Substitutions in a nanobody against chromosome 2 open reading frame 76

The target was chromosome 2 open reading frame 76, from Theria: MSSEKATITVRLIRSFEHRNFKPLVYHGVNLDQTVKEFIVFLKKDVPLRTGLPPPFKHYKYDKMKIIHQAHKSKTNELVLSLEDDDRLLLKEDWTMKAAGVANETEIAFFCEEDYKNYKANPVSSW

The starting nanobody, numbered sequentially along its chain, was: QVQLQESGGGLVQAGGSLRLSCAASGSISSLFYAGWYRQAPGKEREFVATILWSGSTYYADSVKGRFTISRDNAKNTVYLQMNSLKPEDTAVYYCAVDTSASDEFSEEDFYWGQGTQVTVSS

Predicted complex (target, then binder):
């Protein structure tokens, strides 16, 4: 009853400006856990991956936002939509389920400071 | 200051089972993050399974439904029960432990085992 398990894709965003990101897929994720617990797991797991370039392993990821399918296409080629933060940013003390995460949800994992700086001046450096 | 002793690897037929153990000893008060990673020759090291101090568990897509991670906090030991083994599971399996209550990763609090070979024949 208390365990609802899901497949989650985590999009690690190293740079919004340069569209530098990598996906990771996790199975058996318990949606009754808190967002904070999942963040702690990712902060410990990501540095251990030999398949990630060093810049992705040493980056300070601390915030998550749901990647909604309606925002994924045609959004000026952004790696993450800048809209709907109130609804789509995950609150750490909520369960994953309460925060809106379901099976096959894609979640961006990024540095909040970099996100705020990019939102203030969303110039792409293609 | 912390030593990890892995055991339970070996040769097994496809469809078989193995149970890996990783016992932590030394200057350790608790296991805050414990897990298993694996690396086949010529491949990148991949995540297999993790258990947090809270009891939360996470699994790689490639092992879903077949592997179960567990822990015995009294013995500071982490287990990986591997069922329905496939030739693709052949790899060196590494235990990984973080002893820090901090949510930040630090190499000083992080330990790897030396690895145990698992070979699954078809």
């Amino acid at each position: 009853m208390s365990s609802e398990k899901a497949t989650i894709t985590v999009r690690l965003i190293r740079s919004f400006e340069h569209r530098n990101f990598k996906p990771l897929v996790y199975h058996g994720v318990n949606l009754d856990q808190t967002v904070k617990e999942f963040i702690v797991f990712l902060k410990k797991d990501v540095p251990l991956r030999t398949g990630l370039p060093p810049p992705f392993k040493h980056y300070k990821y601390d915030k998550m936002k749901i990647i909604h399918q309606a925002h994924k296409s045609k959004t000026n080629e952004l790696v993450l939509s800048l809209e709907d933060d109130d609804r789509l940013l995950l609150k750490e003390d909520w369960t994953m389920k309460a925060a809106g995460v379901a099976n096959e949800t894609e979640i961006a994992f990024f540095c909040e400071e970099d996100y705020k700086n990019y939102k203030a001046n969303p110039v792409s450096s293609w | 200051q912390v030593q990890l002793q892995e055991s339970g690897g070996g040769l097994v037929q496809a469809g078989g089972s193995l149970r890996l153990s990783c016992a932590a000893s030394g200057s350790i008060s608790s296991l805050f993050y414990a897990g298993w990673y694996r690396q086949a020759p010529g491949k990148e090291r991949e995540f297999v399974a993790t258990i947090l101090w809270s009891g939360s568990t996470y699994y790689a897509d490639s092992v879903k439904g077949r592997f179960t991670i567990s822990r015995d906090n009294a013995k500071n030991t982490v287990y990986l029960q591997m069922n329905s083994l496939k030739p693709e599971d052949t790899a060196v399996y590494y235990c990984a432990v973080d002893t820090s209550a901090s949510d930040e990763f630090s190499e000083e609090d992080f330990y790897w085992g030396q690895g145990t070979q698992v070979t699954v024949s078809s």

All structures and outcomes here came from computed predictions, not from measurements.

Trial 1 made L31I+Y33L+D98F. In the binder's CDR1, L31 had no stable contact and Y33 lay against target F41 and K44, while D98 in CDR3 formed a salt bridge with that lysine. Predicted binding was improved, and this became the current lead. I31 stayed free, L33 kept only target K44, and F98 touched target K44 and L48. Binder W53 also gained target E37, while L52 lost target F41. Covering the lysine's hydrocarbon stem and the nearby leucine may have outweighed the salt bridge, though no substitution was isolated.

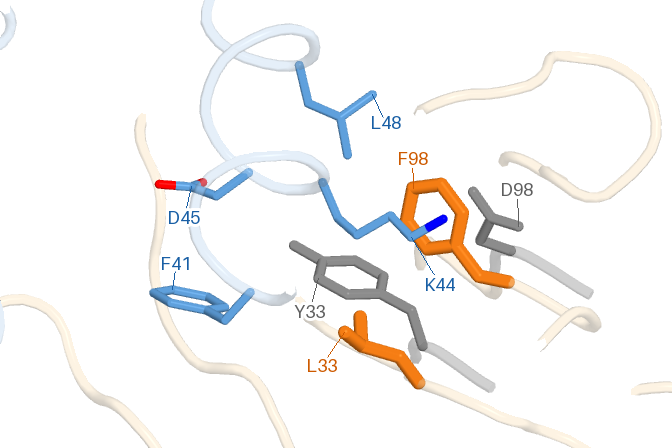
Y33L and D98F are shown with old side chains gray, new ones orange, and target F41, K44, D45 and L48 blue. The close-ups each come from a single predicted structure, whose polar contacts are dashed; the text counts only contacts that most of the models share.

Trial 2 tested L52K+Y59N+F110D. In CDR2, L52 touched target E37 and Y59 shared a backbone hydrogen bond with target H27; F110 in CDR3 rested on target L48. The variant was predicted to bind far worse and was dropped. It had no reliable pose, but placing aspartate against leucine was one plausible cost.

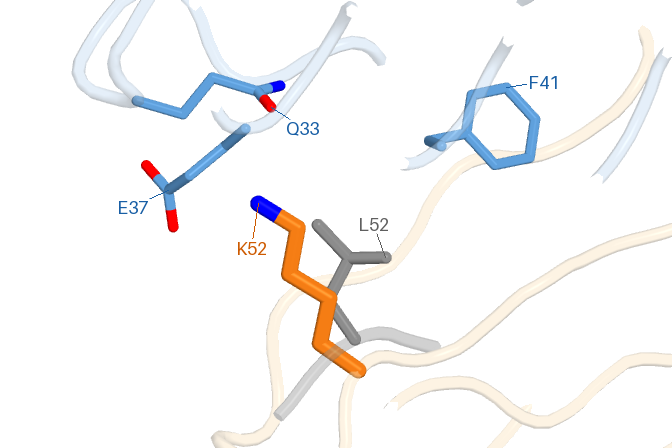
L52K is overlaid on the earlier pose near target Q33, E37 and F41.

Trial 3 made S56N at a CDR2 serine that only grazed target N30, Q33 and E37. This was computed to be favorable and joined the current lead. N56 lay against target N30 and hydrogen-bonded to it, suggesting that the longer amide reached a partner serine could not hold.

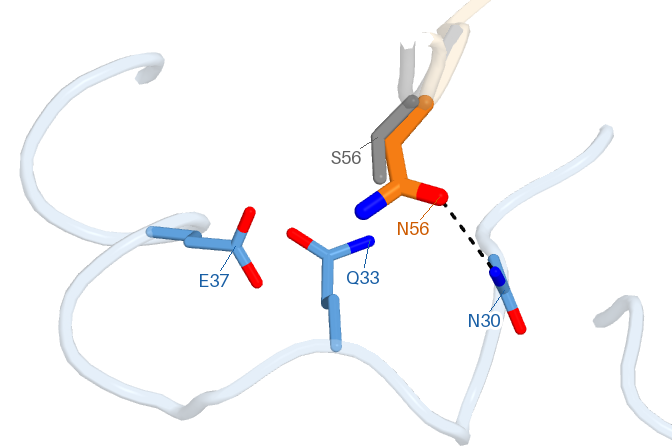
S56N is shown with target N30, Q33 and E37.

Trial 4 introduced E104I+F105D in CDR3. E104 formed a salt bridge with target K43 and a backbone hydrogen bond to K44, while F105 covered target K44, P47 and L48. Predicted binding was greatly reduced, and the pair was discarded. No dependable pose emerged; losing either the charge pairing or the nonpolar cover could have been responsible.

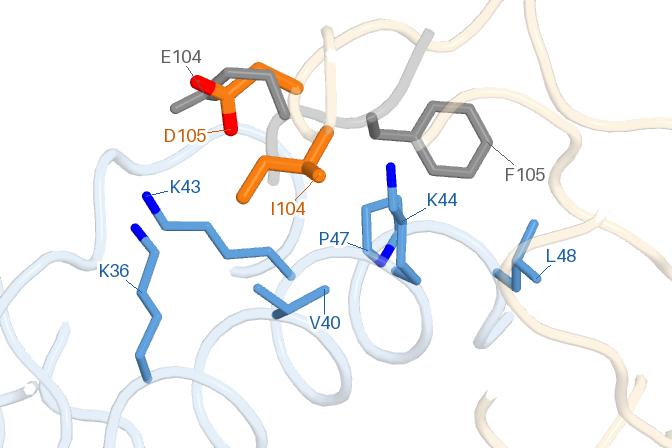
E104I and F105D are overlaid on the earlier pose near target K43, K44, P47 and L48.

Trial 5 tried Y59W, where the binder's backbone bonded to target H27 on a strand. It was predicted to diminish binding and was not kept. Tryptophan preserved the bond and added contact with target H27 and G28, but framework F47 lost target D45. The larger ring may have shifted the neighboring interface.

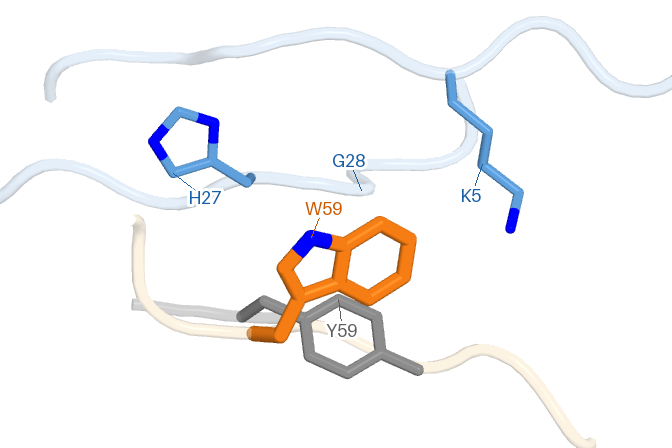
Y59W is shown with target K5, H27 and G28.

Trial 6 combined W53S+N56S+F98D. W53 in CDR2 touched target E37 and V40, N56 bonded to target N30, and F98 covered target K44 and L48. The combination was computed to be unfavorable, so the current lead stood. S53 made no lasting contact, S56 bonded to target E37, and D98 regained its salt bridge. Binder F47 lost target D45, and E104 lost its backbone bond to target K44. The new polar contacts apparently did not repay these losses.

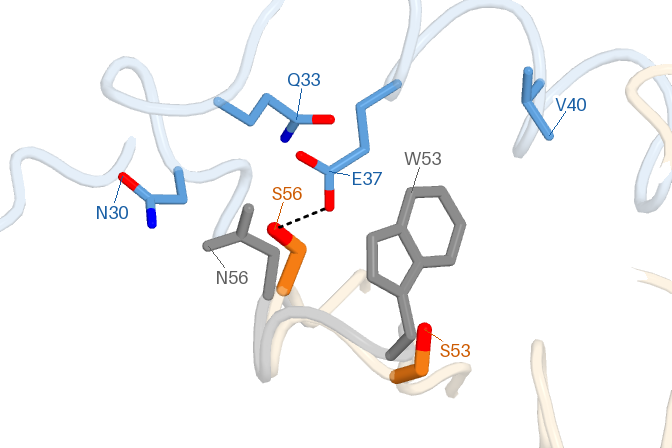
W53S and N56S are shown with target N30, Q33, E37 and V40.

Trial 7 made S54G at a CDR2 serine hydrogen-bonded to target E37. The variant was predicted to bind worse, and serine stayed. Glycine lost the bond, and neighboring W53 came away from target E37 and V40, although D103 gained packing against target K43. Serine probably both bonded to the helix and steadied the binder's loop.

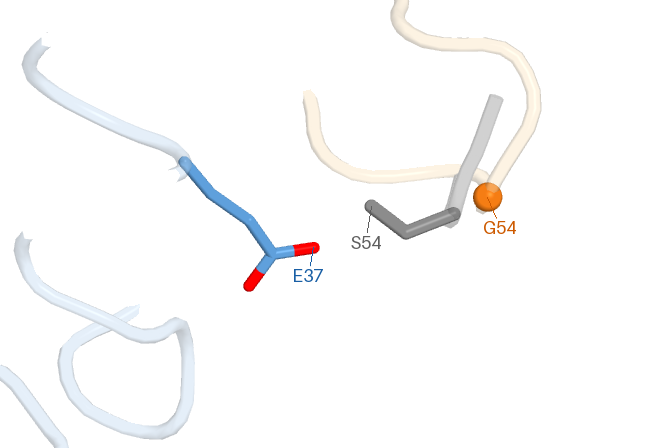
S54G is shown beside target E37.

Trial 8 tested N56R+Y59R, at residues bonded to target N30 and H27, respectively. This was predicted to be severely damaging and was rejected. The binder could not be placed with confidence; long, charged arginines may have fitted poorly along the target strand.

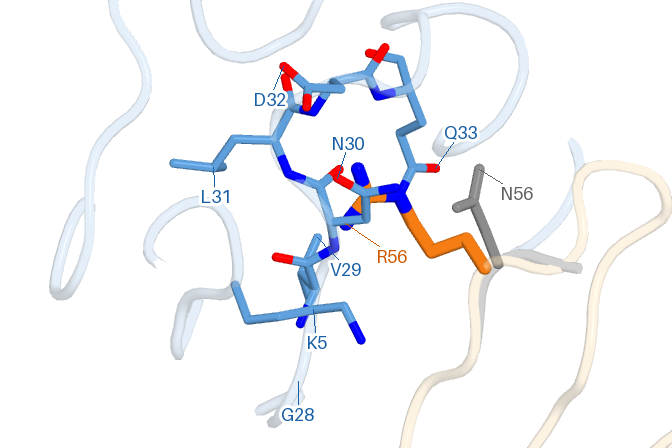
N56R is overlaid on the earlier pose near target G28, V29, N30 and Q33.

Trial 9 made L52W+Y58D in CDR2. L52 by then only brushed target Q33, E37 and F41, whereas Y58 nestled against target V29, Q33, F38 and F41 and hydrogen-bonded to Q33. Predicted binding was sharply reduced, and neither substitution was kept. No trustworthy pose remained. A charge in the tyrosine's largely nonpolar site was a likely cost, though tryptophan could also have caused crowding.

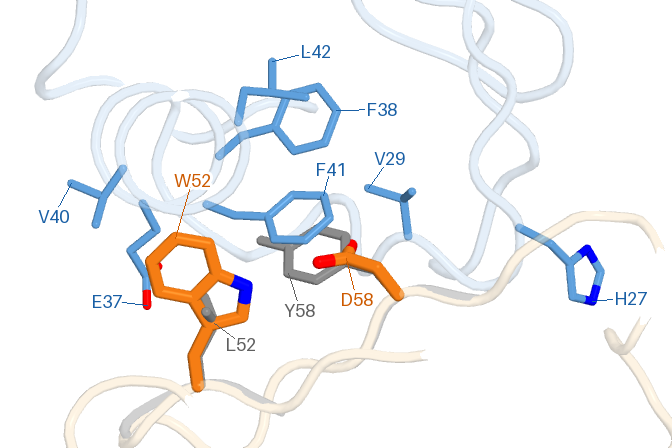
L52W and Y58D are overlaid on the earlier pose near target V29, E37, F38 and F41.

Trial 10 combined T50V+Y58F+F98M. Binder T50 in CDR2 touched target F41, Y58 lay in the adjoining site bonded to target Q33, and F98 covered target K44 and L48. The set was computed to be highly unfavorable and was dropped. Without a reliable pose, the cause stayed unclear, although these conservative changes removed hydroxyls at 50 and 58 and the ring at 98.

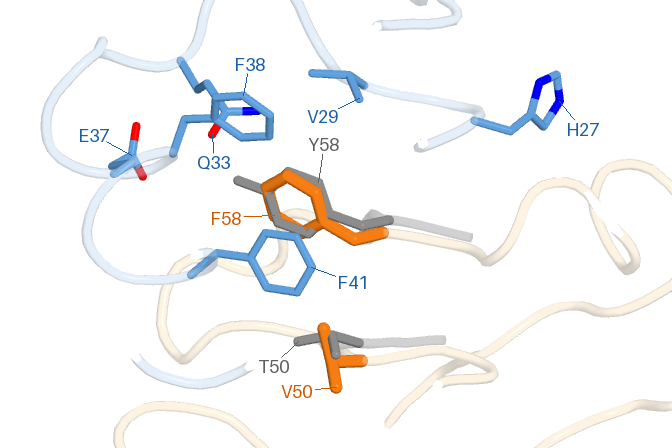
T50V and Y58F are overlaid on the earlier pose near target V29, Q33, F38 and F41.

Trial 11 introduced T50F+W53R+D103W. Binder T50 touched target F41, W53 met target E37 and V40, and D103 in CDR3 touched target V40 and formed a salt bridge with K36. The variant was predicted to bind much worse, leaving the current lead in place. Its placement was uncertain; added bulk or lost contacts along the helix could have explained the result.

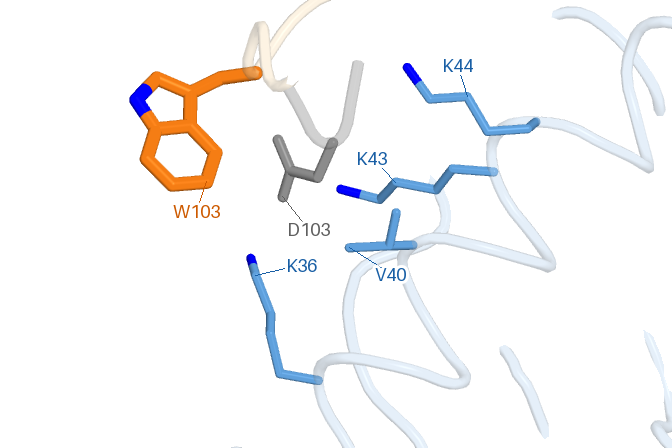
D103W is overlaid on the earlier pose near target K36, V40, K43 and K44.

Trial 12 tested Y59R+F105E. Y59 paired with the backbone of target H27, and F105 covered target K44, P47 and L48. This was predicted to diminish binding greatly and was discarded. No convincing pose was found. Arginine at 59 and an acid at 105 had each accompanied a large loss before, so either might have contributed.

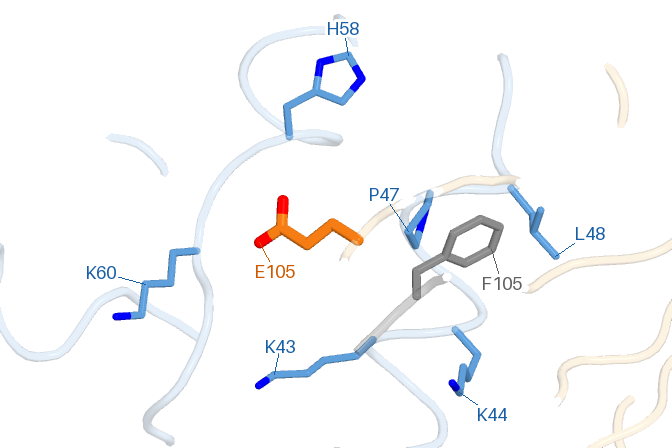
F105E is overlaid on the earlier pose near target K44, P47 and L48.

Trial 13 made L33E, where leucine leaned on target K44. It was predicted to be very damaging, and leucine stayed. Although glutamate can pair with lysine, the model gave no dependable pose. This position probably faced the lysine's hydrocarbon stem, where burying a charge would be costly.

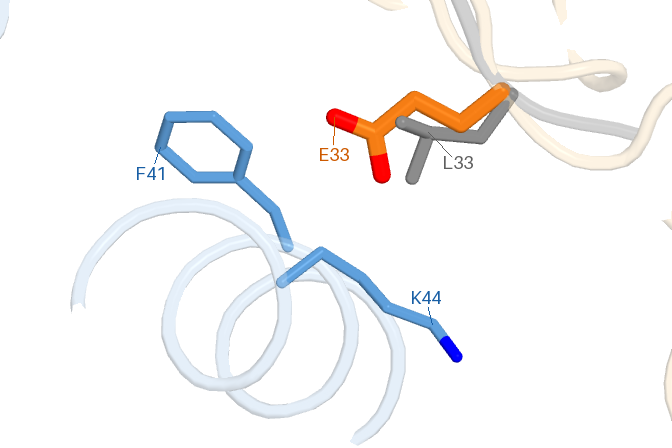
L33E is overlaid on the earlier pose near target F41 and K44.

Trial 14 introduced A101E+F110V in CDR3. A101 had no persistent contact, and F110 touched target L48. The pair was predicted to boost binding and entered the current lead. E101 remained free, V110 still touched target L48, and F105 lost target K44. These contacts did not explain the gain.

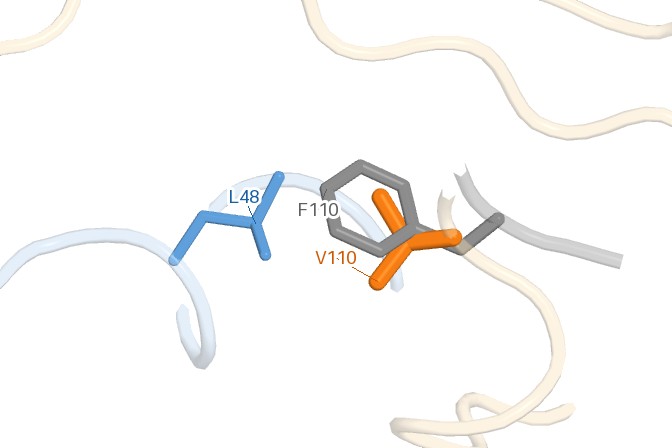
F110V is shown beside target L48.

Trial 15 tried D103S, at the aspartate that touched target V40 and paired with K36. Predicted binding was essentially unchanged, and the current lead kept aspartate. Serine only skimmed target V40, K43 and K44, while binder L52 regained target E37. The salt bridge may have contributed little, or the regained contact may have offset its loss.

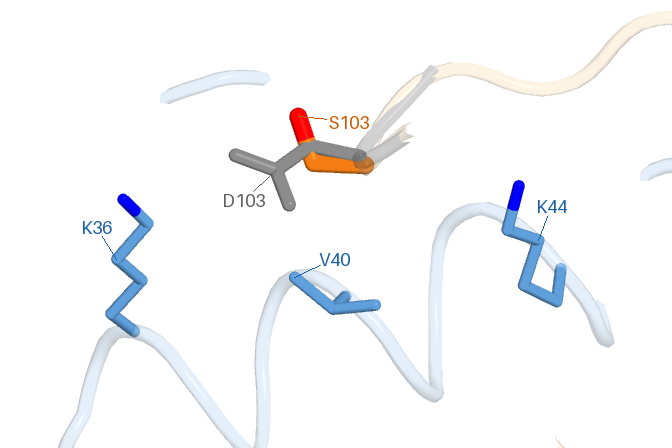
D103S is shown with target K36, V40 and K44.

Trial 16 made F32W+F98L. F32 in CDR1 touched target V40, and F98 spanned target K44 and L48. The pair was computed to be strongly unfavorable and was not kept. W32 only grazed target V40 and K44, and L98 held K44 but lost target L48. Both side chains remained hydrophobic, suggesting that shape and reach mattered too.

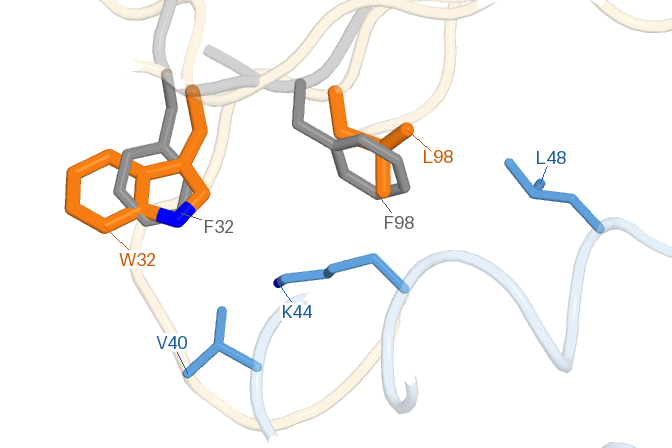
F32W and F98L are shown with target V40, K44 and L48.

The best design carried L31I+Y33L+S56N+D98F+A101E+F110V. It had a confidently modelled interface and was predicted to bind far better than the start: QVQLQESGGGLVQAGGSLRLSCAASGSISSIFLAGWYRQAPGKEREFVATILWSGNTYYADSVKGRFTISRDNAKNTVYLQMNSLKPEDTAVYYCAVFTSESDEFSEEDVYWGQGTQVTVSS

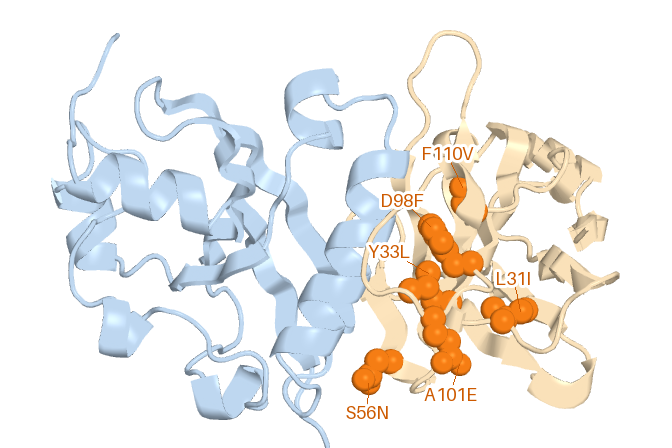
The final complex is shown with the target pale blue, the binder pale orange, and substituted side chains as orange spheres.

Overall, the predictions favored nonpolar cover over the target's helical V40, K44, P47 and L48, supplied by binder F32, L33, W53, F98 and F105, with valine sufficing at 110. They also favored binder T50 and Y58 against target F41, although most of these preferences rested on combined substitutions. Single substitutions supported serine at 54 for target E37, asparagine at 56 for target N30, and tyrosine over tryptophan at 59 beside target H27. The binder's framework residues Y37, E44, R45, F47, D61, K64 and W112 also contacted the target but were never varied.

The predictions disfavored glutamate at 33 and glycine at 54, as well as combinations placing acids at 58, 105 or 110, or arginine at 59. They favored close-fitting hydrophobic side chains bordered by well-placed hydrogen bonds, and a nearby target lysine was not sufficient reason to add an acid.